# Changing a nanobody against an ArsR family transcriptional regulator

The target is an ArsR family transcriptional regulator from a Planctomycetota bacterium: MNATQPIPWQSLEKAAECFRVLAHPVRLRIVETVLARRATVGELAEVCELPPAMMSAHLRLMQRCGLLLAEREGRFCHYRAATDCLVDLMTCIRHRFDGEPPPPRKRS

The starting nanobody, numbered sequentially along its chain: QVQLVESGGGLVQAGGSLRLSCAASGSKYPIYSAGWYRQAPGKQRELVAAIIYLRGTKYADSVKGRFTLSRDNAKNTVYLQMNSLKPEDTAVYYCNVFLYRDYWGQGTQVTVSS

This is the structural model for those sequences.
């Protein structure tokens, strides 16, 4: 990696699309889940409380942008995170948002 | 990058207790799925107990009611409390953690004498 050169514009465009995909609570829950265990469509649908068809749509979108990989184990397809960089992302999310939300500002 | 440090094994008389510890270092992210496997000489490695993210804790039938799996999230440490130990519990016990991929400990020997 060339640390003294700017990231190419083409790479930033690809990264921006991945962040657009990640800007969804269900898709963030999917990342959290697959970092913590391998999971089938059915298991992810259960976790996210969605119909399997809706879950499949999320998974295809995330797979298309390179966030997830599908792996076959016999007749079942399991999903996993495509890169360990997602651990760093979820670490930041936990640090910033894990806890009680700030109280609404009513008097200041 | 995650490294697992196991402790708490040793020699104990039948009916005794041991507590295994597995500390995960090198991870800033919590460990949601972790567990213990064991392998006796001449046998296949088998699951003893695991905490599985959003599924709860699973125990092998042979240890239910005697072993308790727990964790301390602040320390990224998983514990296996082993009570009422039997000679057939003698094995090398391996810690397993899943975060993106599987990580395995070096193994700790548990020996239960008659």
């Amino acid at each position: 990696m060339n640390a003294t050169q700017p990231i190419p514009w083409q790479s930033l465009e690809k990264a921006a699309e991945c962040f657009r995909v990640l800007a969804h609570p269900v898709r963030l829950r999917i990342v959290e889940t697959v970092l913590a265990r391998r999971a089938t469509v059915g298991e992810l649908a259960e976790v996210c409380e969605l119909p399997p068809a809706m879950m499949s749509a999320h998974l295809r979108l995330m797979q298309r942008c390179g966030l997830l990989l599908a792996e076959r184990e016999g007749r079942f397809c399991h999903y996993r995170a495509a890169t360990d960089c997602l651990v760093d992302l979820m670490t930041c999310i936990r640090h910033r948002f894990d806890g009680e939300p700030p109280p609404p500002r009513k008097r200041s | 990058q995650v490294q697992l440090v196991e402790s708490g094994g040793g020699l104990v008389q039948a009916g005794g207790s041991l507590r295994l510890s597995c500390a995960a270092s090198g991870s800033k992210y919590p460990i949601y799925s972790a567990g213990w496997y064991r392998q006796a000489p001449g046998k296949q490695r088998e699951l003893v107990a695991a905490i599985i993210y959003l599924r709860g804790t699973k125990y092998a039938d042979s240890v239910k009611g005697r072993f308790t799996l727990s964790r301390d999230n602040a320390k990224n440490t998983v514990y296996l409390q082993m009570n009422s130990l039997k000679p057939e519990d003698t094995a090398v016990y391996y810690c397993n953690v899943f975060l993106y991929r599987d990580y395995w400990g070096q193994g700790t020997q548990v020996t239960v004498s008659s």

All structures and outcomes here are computed predictions, and none has been tested experimentally.

## 1. Ser33Ile and Tyr100Leu

When you put Ser33Ile and Tyr100Leu into the binder, predicted affinity falls sharply. In CDR1, Ser33 hydrogen-bonds to the backbone of the target's Ala36. In CDR3, Tyr100 shares a backbone hydrogen bond with the target's Leu35 and packs against Leu35, Ala81, Thr83 and Asp84.

The variant cannot be placed reliably on the target. Losing either the hydroxyl or the broad ring could explain this, and the starting sequence remains the working design.

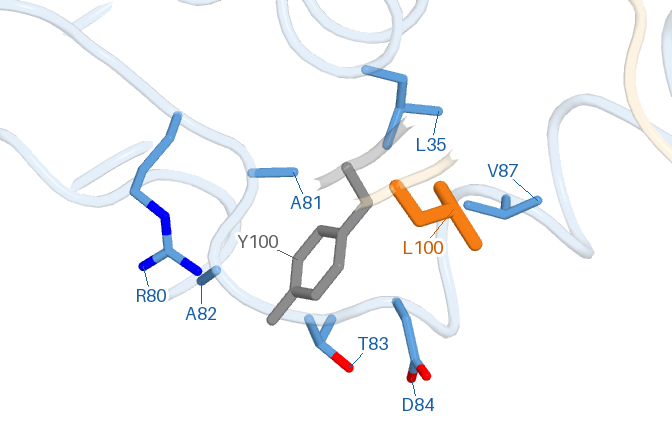
Tyr100Leu laid onto the earlier pose near the target's Leu35, Ala81, Thr83 and Asp84, with the old side chain gray, the new one orange and target residues blue. Only one of the repeated predictions is pictured each time, with dashes for its possible hydrogen bonds; the discussion ignores those that don't recur across predictions.

## 2. Leu54Lys and Arg55Pro

The predicted effect of Leu54Lys and Arg55Pro, both in CDR2, is neutral. Lysine keeps leucine's packing against the target's Val47 and adds a backbone hydrogen bond to its Arg37. Proline gives up arginine's salt bridges to the target's Glu43 and Glu46, but also removes a positive charge from beside Arg37. Gains and losses may cancel, and neither change is kept.

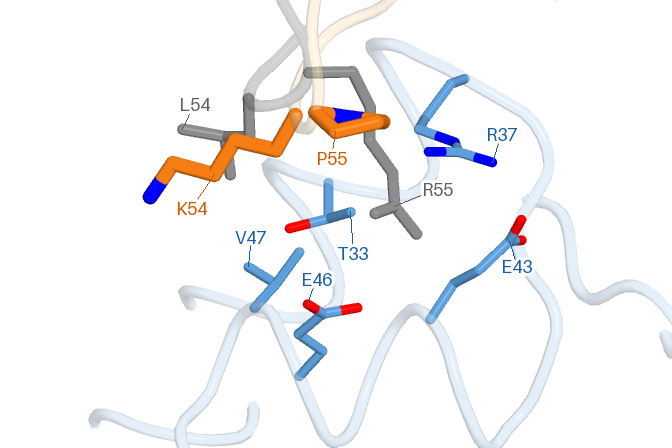
Leu54Lys and Arg55Pro beside the target's Arg37, Glu43, Glu46 and Val47.

## 3. Phe98Glu

Phe98Glu has the predicted consequence of greatly weakened binding. This CDR3 ring lies against the target's Leu35, Ala36, Arg37 and Arg38, where a helix runs into a loop. Glutamate might seem a good partner for two arginines, yet no dependable pose emerges. The patch probably needs a flat packing surface more than an opposite charge, so Phe98 stays.

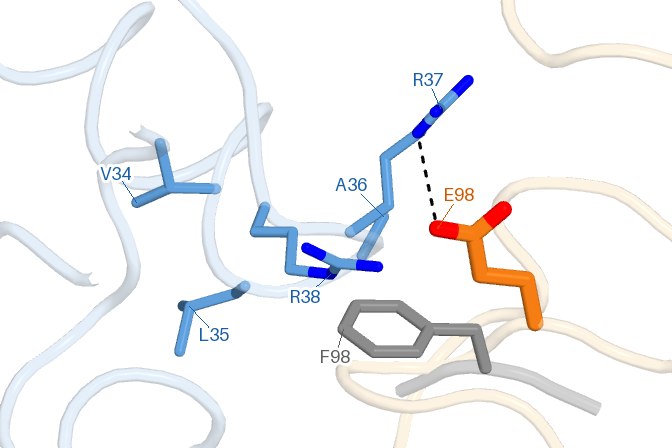
Phe98Glu with the target's Leu35, Ala36, Arg37 and Arg38.

## 4. Tyr53Val

With Tyr53Val on the binder, computed affinity drops far below that of the working design. Tyr53, in CDR2, hydrogen-bonds to the target's Glu32 and packs along Glu32, Thr33, Ala36 and Arg37. Valine is probably too short to cover this helical surface, and the variant's position on the target becomes uncertain. The change is discarded.

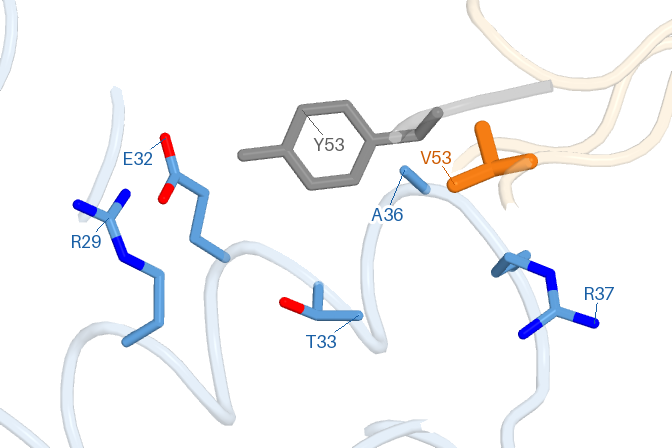
Tyr53Val near the target's Glu32, Thr33, Ala36 and Arg37.

## 5. Tyr53Arg

What Tyr53Arg does to predicted binding is reduce it. Arginine has reach and could in principle pair with the target's Glu32, but it would also bring a like charge toward Arg37. Again no reliable pose forms. Length alone does not seem to replace the ring, and tyrosine is retained.

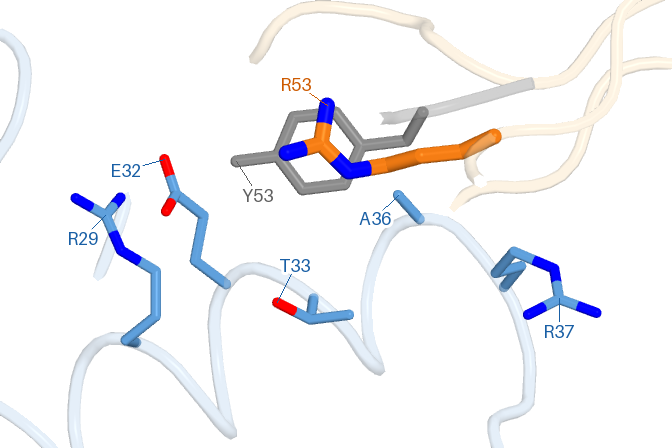
Tyr53Arg near the target's Glu32, Thr33, Ala36 and Arg37.

## 6. Lys28Leu

Lys28Leu is expected to leave the binder about as potent as the working design. Both side chains at this CDR1 position only graze the target's Thr91. With so little contact, trading a charge for a hydrophobic group seems to matter little. The change is not adopted.

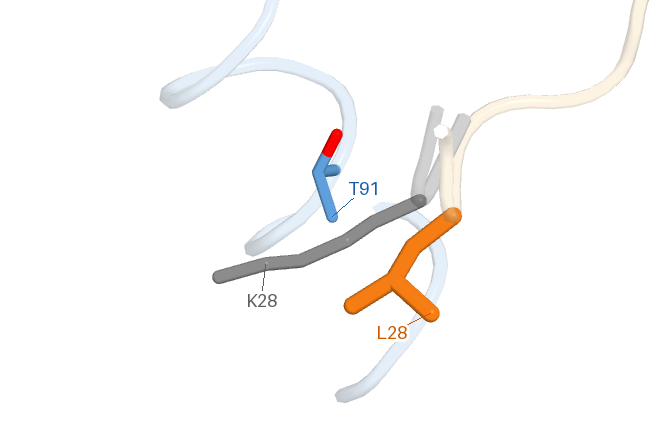
Lys28Leu beside the target's Thr91.

## 7. Ile52Val and Tyr53Gly

When you put Ile52Val and Tyr53Gly into CDR2, modelled affinity falls steeply. Valine shortens a side chain that rests on the target's Arg37, while glycine removes the neighboring ring and makes the loop more flexible. The complex can no longer be modelled with confidence. Losing Tyr53 could suffice, given steps 4 and 5, but Ile52Val may contribute. Both are dropped.

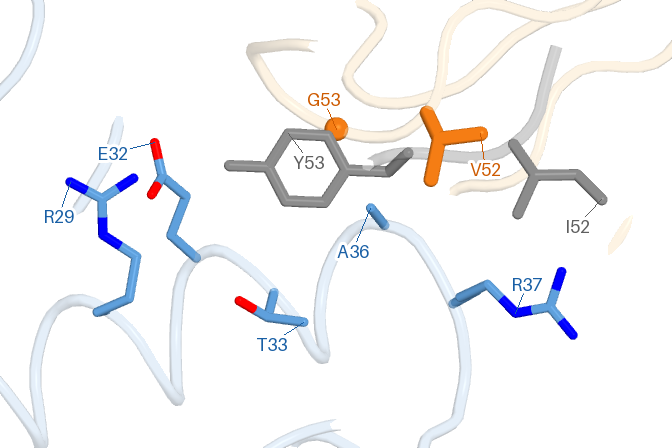
Ile52Val and Tyr53Gly with the target's Glu32, Thr33, Ala36 and Arg37.

## 8. Phe98Tyr

The effect of Phe98Tyr on predicted binding is favorable. Tyrosine packs against the same target residues as phenylalanine, Leu35 through Arg38. Its hydroxyl may suit the polar surroundings of the arginines, though the unchanged contacts do not explain the gain. Tyr98 joins the working design.

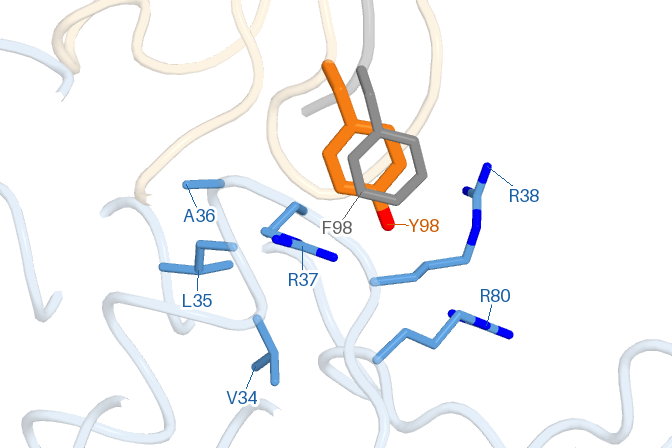
Phe98Tyr against the target's Leu35, Ala36, Arg37 and Arg38.

## 9. Tyr32Val and Gly56Asp

Together, Tyr32Val and Gly56Asp result in much weaker predicted binding. Tyr32, in CDR1, packs against the target's Ala36 and hydrogen-bonds to its Arg94, whereas valine hardly reaches Ala36. Position 56, in CDR2, makes no lasting contact with either side chain.

The pose shifts, and the binder's Arg55 loses its salt bridge to the target's Glu46. The missing tyrosine is the likelier cause, but replacing glycine could also reshape CDR2. Neither change is carried forward.

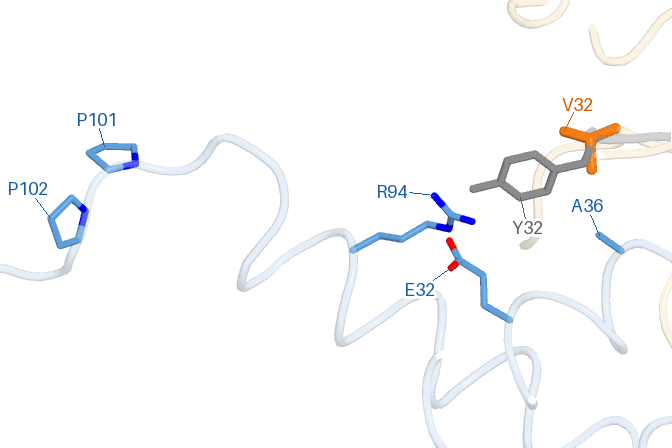
Tyr32Val near the target's Ala36 and Arg94.

## 10. Ser33Thr

With Ser33Thr on the binder, predicted affinity increases over the working design. Threonine preserves the hydrogen bond to the backbone of the target's Ala36, and elsewhere the binder's Arg55 gains packing against the target's Glu43. The added methyl group may steady the hydroxyl in a useful orientation. Thr33 is kept alongside Tyr98.

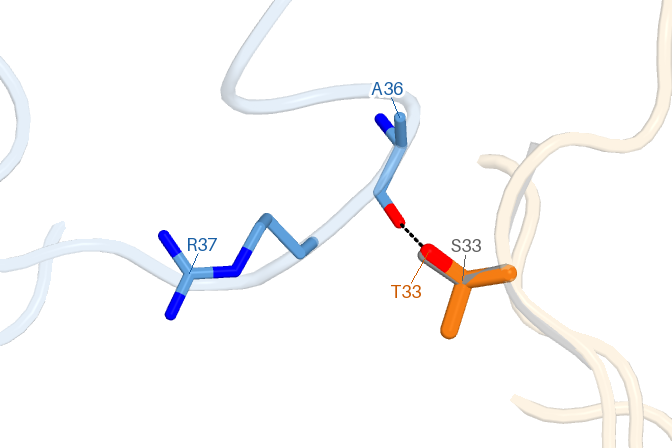
Ser33Thr beside the target's Ala36 and Arg37.

## 11. Leu54Val

What Leu54Val does to computed binding is essentially nothing. The shorter side chain still meets the target's Val47, although the binder's Arg55 stops packing against Glu43. Leucine, lysine and valine all make the Val47 contact, suggesting a tolerant position. Leu54 remains.

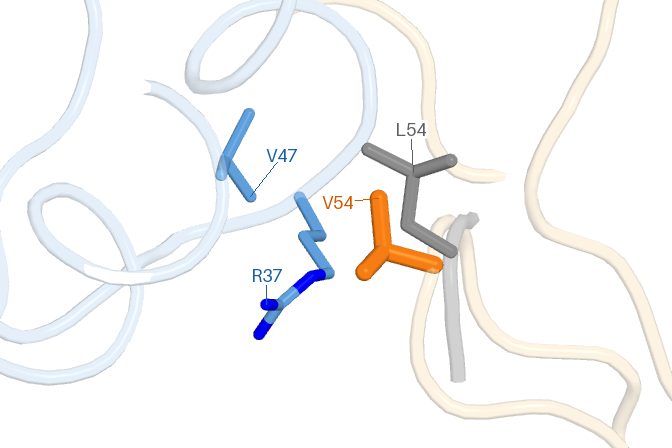
Leu54Val with the target's Arg37 and Val47.

## 12. Tyr29Glu

Tyr29Glu is predicted to make the binder far less potent. Tyr29, in CDR1, lies along a target helix, against Val87, Met90, Thr91 and Arg94. Glutamate forms hydrogen bonds with Thr91 and a salt bridge with Arg94, but leaves Val87 and Met90. The binder's Arg55 also loses its packing on Glu43.

The new polar bonds apparently cannot repay the lost hydrophobic contact, perhaps because charged groups must shed water to make them. Tyr29 stays.

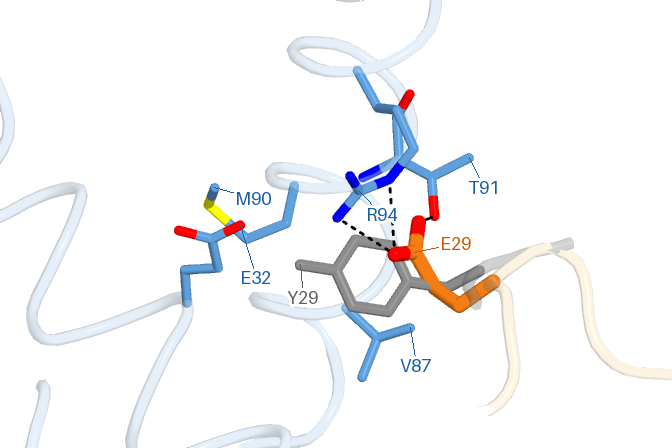
Tyr29Glu with the target's Val87, Met90, Thr91 and Arg94.

## 13. Tyr32Leu and Tyr53Val

When you put Tyr32Leu and Tyr53Val into the binder, expected affinity falls a long way, and no trustworthy pose remains. Both rings contact the target's Ala36, and leucine cannot reproduce Tyr32's hydrogen bond to Arg94. By now Tyr53 packs on the target's Thr33, Ala36 and Arg37 without bonding to Glu32, hinting that packing is its main role.

Tyr53Val alone was already very costly in step 4, so this result says little about leucine at 32. Both tyrosines are retained.

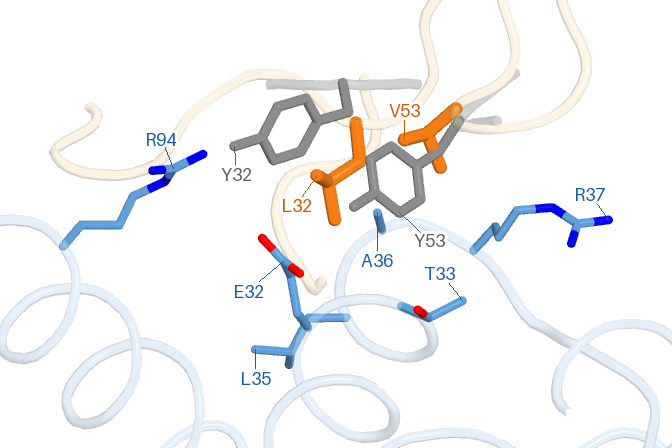
Tyr32Leu and Tyr53Val laid onto the earlier pose near the target's Thr33, Ala36, Arg37 and Arg94.

## 14. Tyr98Trp

The modelled effect of Tyr98Trp on binding is strongly detrimental. Tryptophan hydrogen-bonds to the backbone of the target's Val34 and Leu35 and still packs on Ala36 through Arg38. However, packing against Leu35 disappears, as does that of the binder's Arg55 against Glu43. The double ring may fit awkwardly in a space suited to a single one, and Tyr98 stays.

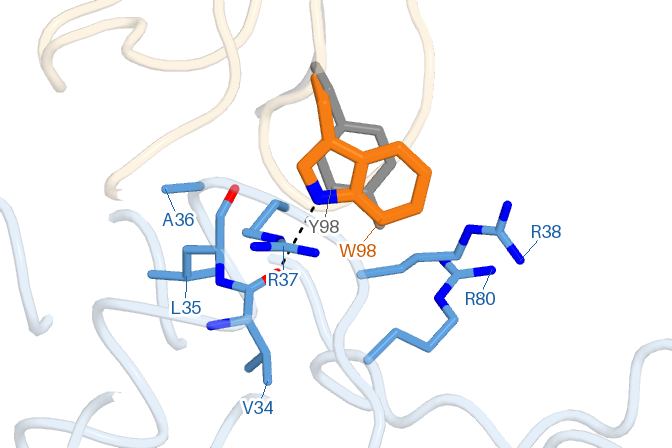
Tyr98Trp with the target's Val34, Leu35, Ala36, Arg37 and Arg38.

## 15. Ser27Glu and Tyr100Trp

The predicted consequence of Ser27Glu and Tyr100Trp is strengthened binding. In CDR1, Ser27 has no stable contact, and glutamate just brushes the target's Val87. Trp100 keeps the backbone hydrogen bond to the target's Leu35 and the packing along Ala81 through Asp84, while trading side-chain contact with Leu35 for Val87. The binder's Tyr29 now packs against Leu35.

The larger ring plausibly covers this patch better, but neither change is tested alone. Both enter the working design.

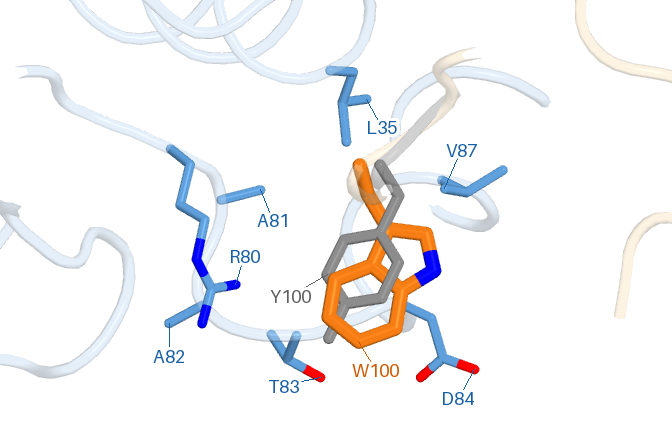
Tyr100Trp with the target's Leu35, Ala81, Ala82, Thr83, Asp84 and Val87.

## 16. Tyr29Lys and Ile52Asp

With Tyr29Lys and Ile52Asp on the binder, predicted affinity decreases greatly. Lys29 keeps contact with the target's Val87 and forms a salt bridge to Asp88, but abandons Leu35, Met90, Thr91 and Arg94. Ile52 by now only skims the target's Arg37, while aspartate packs against it and forms a salt bridge. The binder's Leu54 also gains packing on Arg37 and Glu43.

As in step 12, new charge pairs seem unable to make up for the Tyr29 ring, although Asp52's own effect is unknown. Neither change is kept.

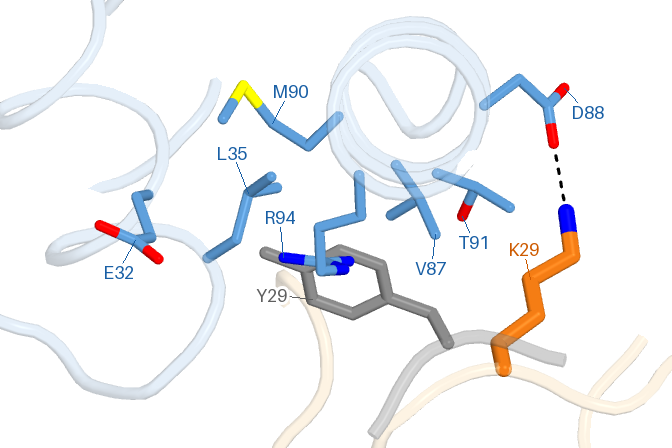
Tyr29Lys with the target's Leu35, Val87, Asp88, Met90, Thr91 and Arg94.

## The resulting design

The best design overall comes from step 15 and carries Ser27Glu, Ser33Thr, Phe98Tyr and Tyr100Trp. Its interface is modelled with confidence, and it is predicted to bind far better than the starting nanobody.

Its sequence is: QVQLVESGGGLVQAGGSLRLSCAASGEKYPIYTAGWYRQAPGKQRELVAAIIYLRGTKYADSVKGRFTLSRDNAKNTVYLQMNSLKPEDTAVYYCNVYLWRDYWGQGTQVTVSS

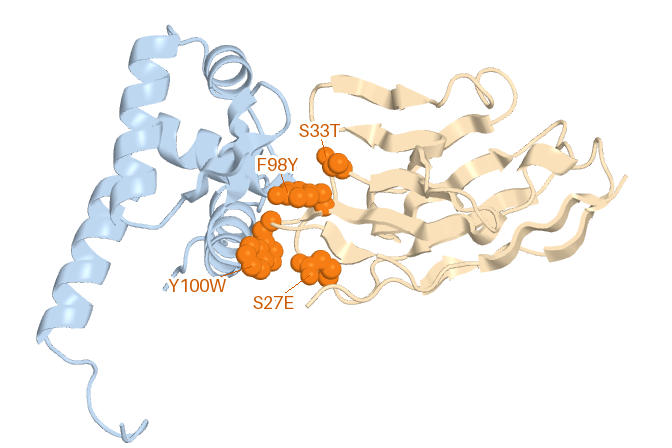
The whole final complex, with the target pale blue, the binder pale orange and side chains that differ from the start as orange spheres.

## What this target wants

The predictions favor aromatic side chains over two target surfaces. Around the target's Thr33 to Arg38, they favor tyrosine at binder positions 53 and 98, and probably at 32, with threonine at 33 bonding to the Ala36 backbone. Across the target's Ala81 to Arg94, they favor Tyr29 and a large ring at 100, where tryptophan did best in company with Glu27.

The binder's Pro30 and Leu99 pack against the target's Arg94 and Val87, and its Asp102 pairs with Arg38, though none of these was varied. Binder positions 28 and 54 appear tolerant, and Arg55's salt bridges are absent from the final model.

The predictions argue against shrinking the interface rings or exchanging them for charges, even where a salt bridge results. They also disfavor tryptophan at 98, where a single ring appears to fit best.